# Mutating a minibinder against citrate lyase holo-[acyl-carrier protein] synthase

Our target was citrate lyase holo-[acyl-carrier protein] synthase from Bombilactobacillus bombi.

Target sequence: MVKNIFTSGLEQSITDILASRDRRVAIQHQILQTYPHQTLVDIKLNIPGPIKNNSALHKLFTAGYQRLENFLGTDIKVILEDNLPTGNEAFLICSQSAEVIKRQTVVFEERDPLGRLFDLDVLSTTNLRAISRSDLDLPMRKCFLCQRPAKECARSRRHSVSELQNAISRLYQQEFQIKE

Starting binder: VDDRYIILYLFYDNGESYKLTRDKETGKLTYEPFNPDEEDFDDVPDDDIFLLDGDEYEKILREIKNQQEF

Every structure and binding effect here is a computed estimate that only experiments could confirm.

## Round 1: L29Q, F41V, I49Q, E63A

On the starting binder, L29 grazed the target's L18, F41 and I49 packed against its K151, and helix residue E63 hydrogen-bonded to its I14 and T15. With all four mutated, predicted binding was far weaker. No reliable pose emerged, so we could only suspect that too much packing and hydrogen bonding went at once.

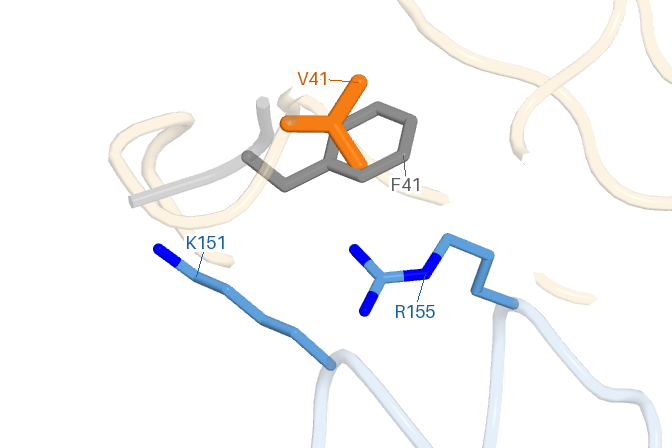
F41V beside target K151 and R155, with the old side chain gray, the new one orange and target residues blue. In every panel, a dashed line is a polar contact in that particular model; the description keeps to bonds found in a majority of the models.

## Round 2: D42Y, D47E, D48Q

In a binder loop, D42's backbone bonded to target K151, D47 formed salt bridges with R21 and R24, and D48 paired with R21. These mutations were computed to be strongly unfavorable. Y42 added packing on target M140, but Q48 lost its salt bridge. The longer E47 reached target K44 while approaching both D119 and D121, so repulsion may have contributed.

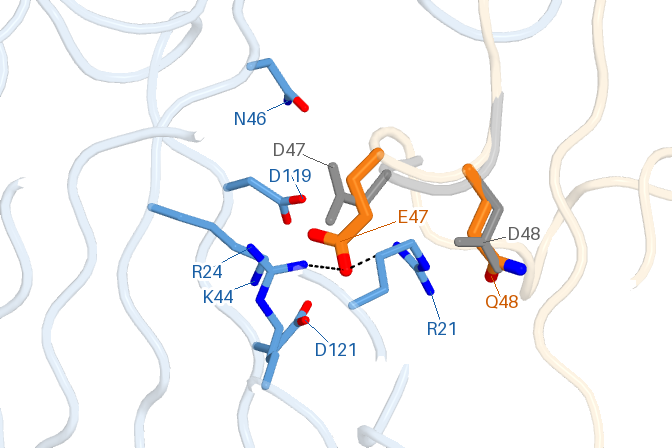
D47E and D48Q near target R21, R24, K44, D119 and D121.

## Round 3: G15A, F41Q, D42T

The backbone of binder strand residue G15 bonded to target R157. F41 lay against target K151 and R155, and D42 held K151 through its backbone. Predicted binding came out weaker. T42 kept its bond, but Q41 hardly reached its partners, and several R157 contacts disappeared. Losing the ring, which can cover the hydrocarbon stems of lysine and arginine, was one plausible cost.

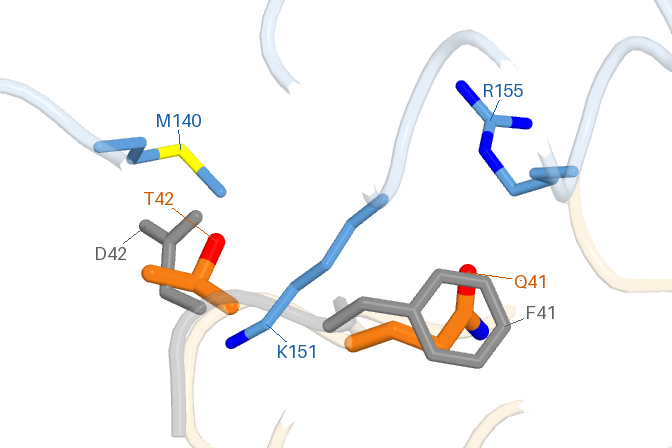
F41Q and D42T with target M140, K151 and R155.

## Round 4: D2R, V44M, D46Y, I49L

Binder D2 had no lasting contact. V44, D46 and I49 all met target K151, and D46 also paired with R141. The set was computed to be highly unfavorable. Y46 and L49 found packing around target A154, but the K151 contacts faded and R2 sat near the like-charged R129. Greasy contacts apparently could not replace the salt bridges.

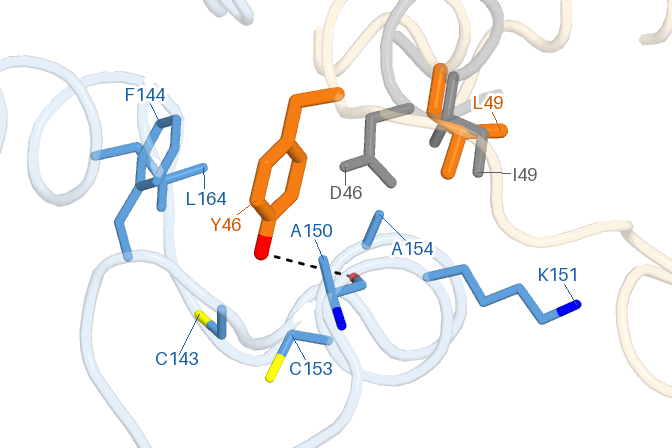
D46Y and I49L near target F144, K151, A154 and L164, with the old binder laid onto the new pose.

## Round 5: Y12A, D43P, L51R, E56L

Binder Y12 made a backbone bond to target R157, and strand residue L51 packed on V161. D43 brushed target S134, while E56 skimmed G49, P50 and V161. Predicted binding became much weaker. A12 kept the backbone bond, but R51 brought positive charge beside target R157, and binder D47 lost its salt bridges. Either could have hurt.

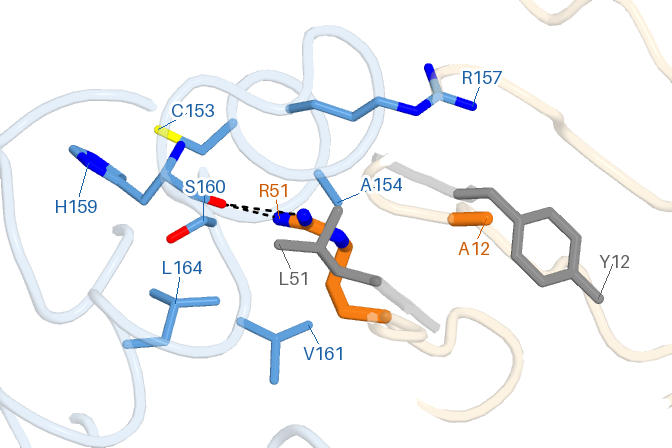
L51R and Y12A around target A154, R157, H159 and V161.

## Round 6: D37N, D53P, E56Q

These binder acids sat at the edge of contact: D37 by target R155, D53 by V161, and E56 by G49, P50 and V161. Predicted binding was stronger, making this the best design so far, and we carried all three forward.

N37 packed on target R155, P53 on P50 and V161, and Q56 on P50. Binder D13 also gained a bond to the V161 backbone. Uncharged residues probably suited this nonpolar patch, since burying a carboxylate means stripping away its water, although no single mutation could be credited.

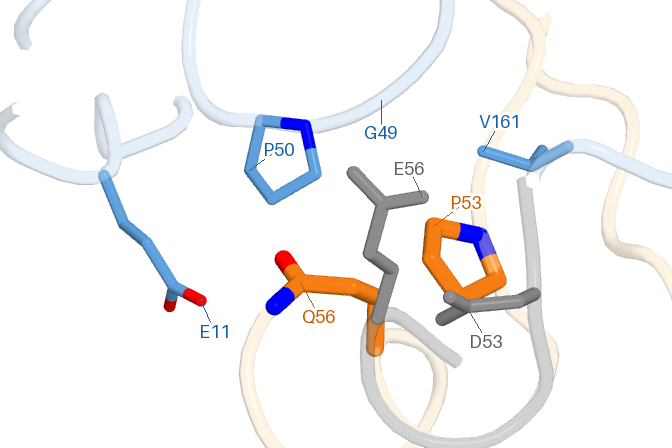
E56Q and D53P with target E11, G49, P50 and V161.

## Round 7: L8F, F11R, D47E, Q67E

On the binder's first strand, L8 lay against target L18 and R21, and F11 against A154, R155 and R157. D47 now paired with target K44, and Q67 bonded to T15. Compared with the best design so far, predicted binding was far weaker. F8 and E67 added packing, but R11 replaced an aromatic ring with a positive charge beside target R157, a likely penalty. E47 remained near the target's aspartates.

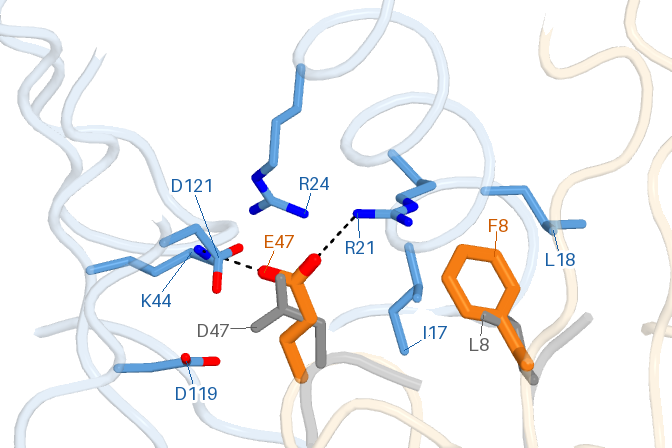
D47E and L8F among target I17, L18, R21, K44, D119 and D121.

## Round 8: S17E, D46N, D47R, L51E

Binder S17 hydrogen-bonded to target R157, while D46 and D47 paired with R141 and K44. L51 packed on target A154 and bonded backbone to backbone with G49. This combination was computed to be very unfavorable. E17 gained a salt bridge to R157, yet nearby backbone bonds to that arginine vanished. Both loop salt bridges went too, and E51 put charge against target L164, so several costs probably accumulated.

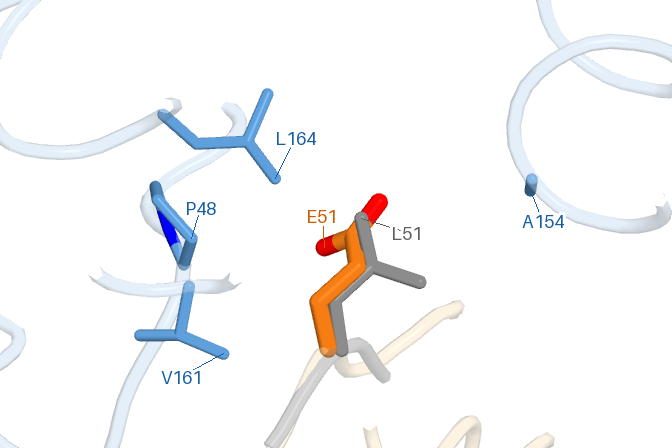
L51E near target P48, A154, V161 and L164.

## Round 9: F11W, D13L, L52W

Binder F11 rested on target A154, R155 and R157, D13 bonded to the V161 backbone, and L52 only brushed G49, P50 and V161. Much weaker binding was predicted. W11 kept its partners and W52 reached target I14 and I17, but L13 lost the hydrogen bond. That loss, or bulky rings displacing neighboring contacts, may have outweighed the added packing.

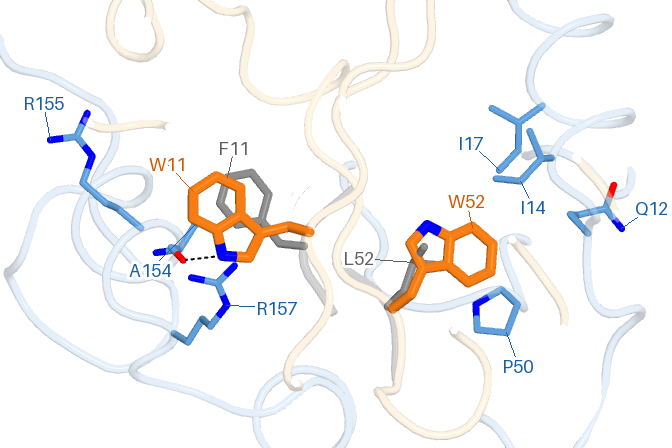
F11W and L52W with target I14, I17, P50, A154, R155 and R157.

## Round 10: P36T, D47S, Q67V

Binder P36 packed on target R155, D47 paired with K44 close to D119 and D121, and Q67 bonded to T15. Predicted binding was essentially unchanged, and we kept the round 6 design. T36 added a backbone bond to R155, while S47 and V67 largely let go. Serine shed repulsion along with attraction, which may have roughly canceled.

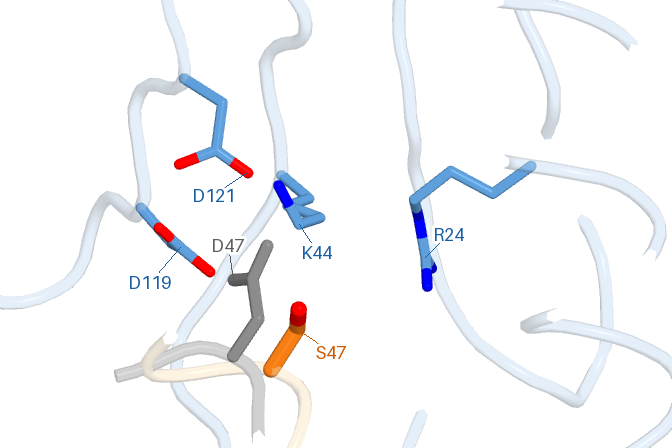
D47S beside target R24, K44, D119 and D121.

## Round 11: D2L, D3P, V44I, F70Q

Binder D2 and F70 had no stable partners, D3 grazed target H29, and V44's backbone bonded to K151. The mutations were computed to be favorable, and all four joined the best design so far.

L2 packed on target V25 and H29, P3 on V25, and binder V1 gained a backbone bond to H29. I44 kept its bond, while Q70 stayed uninvolved. Nonpolar residues plausibly helped the N-terminus settle against the target helix, though their effect was not isolated.

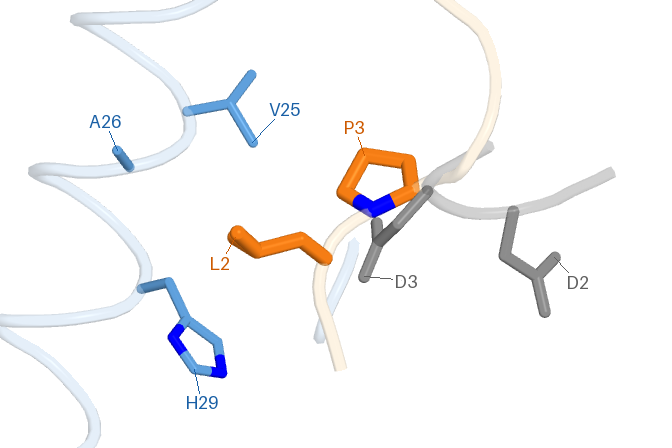
D2L and D3P by target V25, A26 and H29, with the old binder laid onto the new pose.

## Round 12: R22G, F41G, E63L

Binder R22 packed on target L18, F41 on K151 and R155, and E63 on S13, with a bond to the I14 backbone. Against the round 11 design, predicted binding was far weaker. All three positions lost most or all contact. Glycine offers no side chain for packing and leucine's cannot hydrogen-bond, which likely loosened separate parts of the interface together.

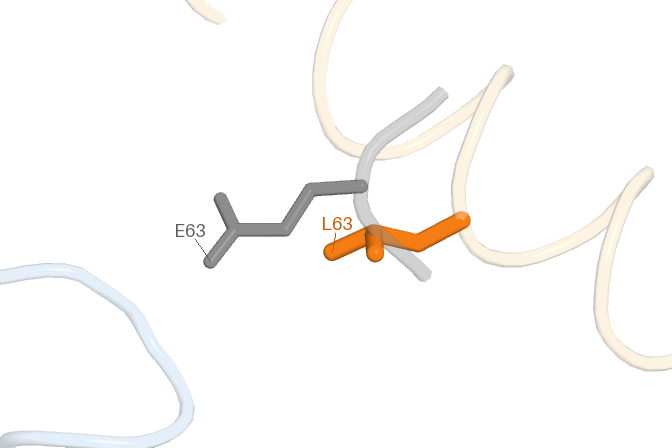
E63L, with the old binder laid onto the new pose and no target residue close enough to draw.

## Round 13: L2I, I7L, N37L, I44L

Binder L2 lay on target V25 and H29, I7 and N37 lightly touched R21 and R155, and I44's backbone bonded to K151. The result was computed to be strongly unfavorable. I2 and L37 lost contact, binder P3 and I6 came off the target helix, and L44 kept its bond. These modest changes did not readily explain so large a drop.

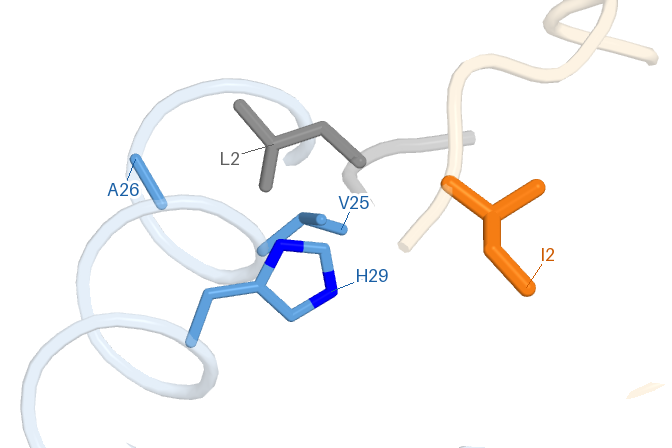
L2I near target V25, A26 and H29.

## Round 14: E16D, S17I, P53N

Binder strand residues E16 and S17 both hydrogen-bonded to target R157, and P53 packed on P50 and V161. Here predicted binding was weaker. D16 and I17 lost R157, N53 retained only V161, and binder D13 lost its bond to V161. The missing hydrogen bonds and proline packing probably both mattered.

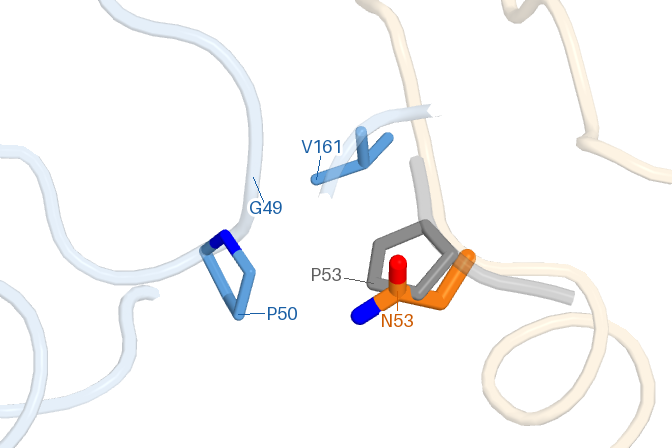
P53N with target G49, P50 and V161.

## Round 15: L2G, G15E, K24Y, F50I

Binder L2 covered target V25 and H29, G15's backbone bonded to R157, K24 paired with D22, and F50 packed on I17. Predicted binding stayed about level, so these mutations were not carried forward. E15 preserved the backbone bond and Y24 hydrogen-bonded to target D22, while G2 and I50 gave up packing. Either those packing contacts were dispensable or the other mutations compensated.

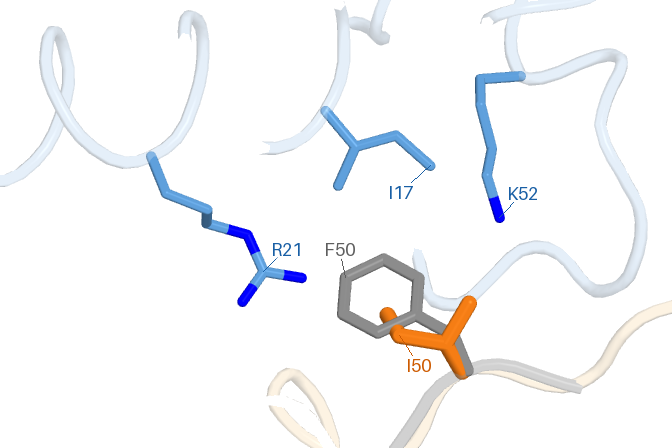
F50I near target I17, R21 and K52.

## What the predictions favor

The best design overall came from round 11. It carried D2L, D3P, D37N, V44I, D53P, E56Q and F70Q, with a confidently modeled interface and stronger predicted binding than the start.

Final binder: VLPRYIILYLFYDNGESYKLTRDKETGKLTYEPFNPNEEDFDDIPDDDIFLLPGDQYEKILREIKNQQEQ

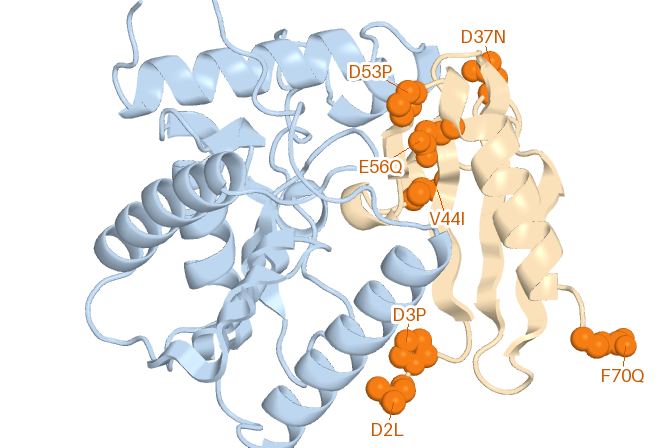
The final complex, with the target pale blue, the binder pale orange and side chains that differ from the start as orange spheres.

The predictions favored nonpolar cover for the target's I14, I17 and L18, supplied by binder L8, L10, L20 and I60. They also favored uncharged residues at the edges: binder P53 and Q56 by target P50, and L2 and P3 by V25, although leucine at position 2 did not appear essential.

The target's K151, A154, R155 and R157 were best served by binder F11, F41, I49 and L51, with hydrogen bonds from S17 and the nearby backbone. Polar anchors completed the interface: binder D13 at the target's V161 backbone, D46 at K151, D48 at R21, and E63 at the I14 backbone. Binder positions 15, 36, 47 and 67 tolerated some substitutions.

Because mutations always came in groups, the warnings are inferences. The predictions argued against replacing binder F41, adding positive charge near target R157, charging binder position 51, extending D47 toward the target's aspartates, or trading polar anchors for bulk.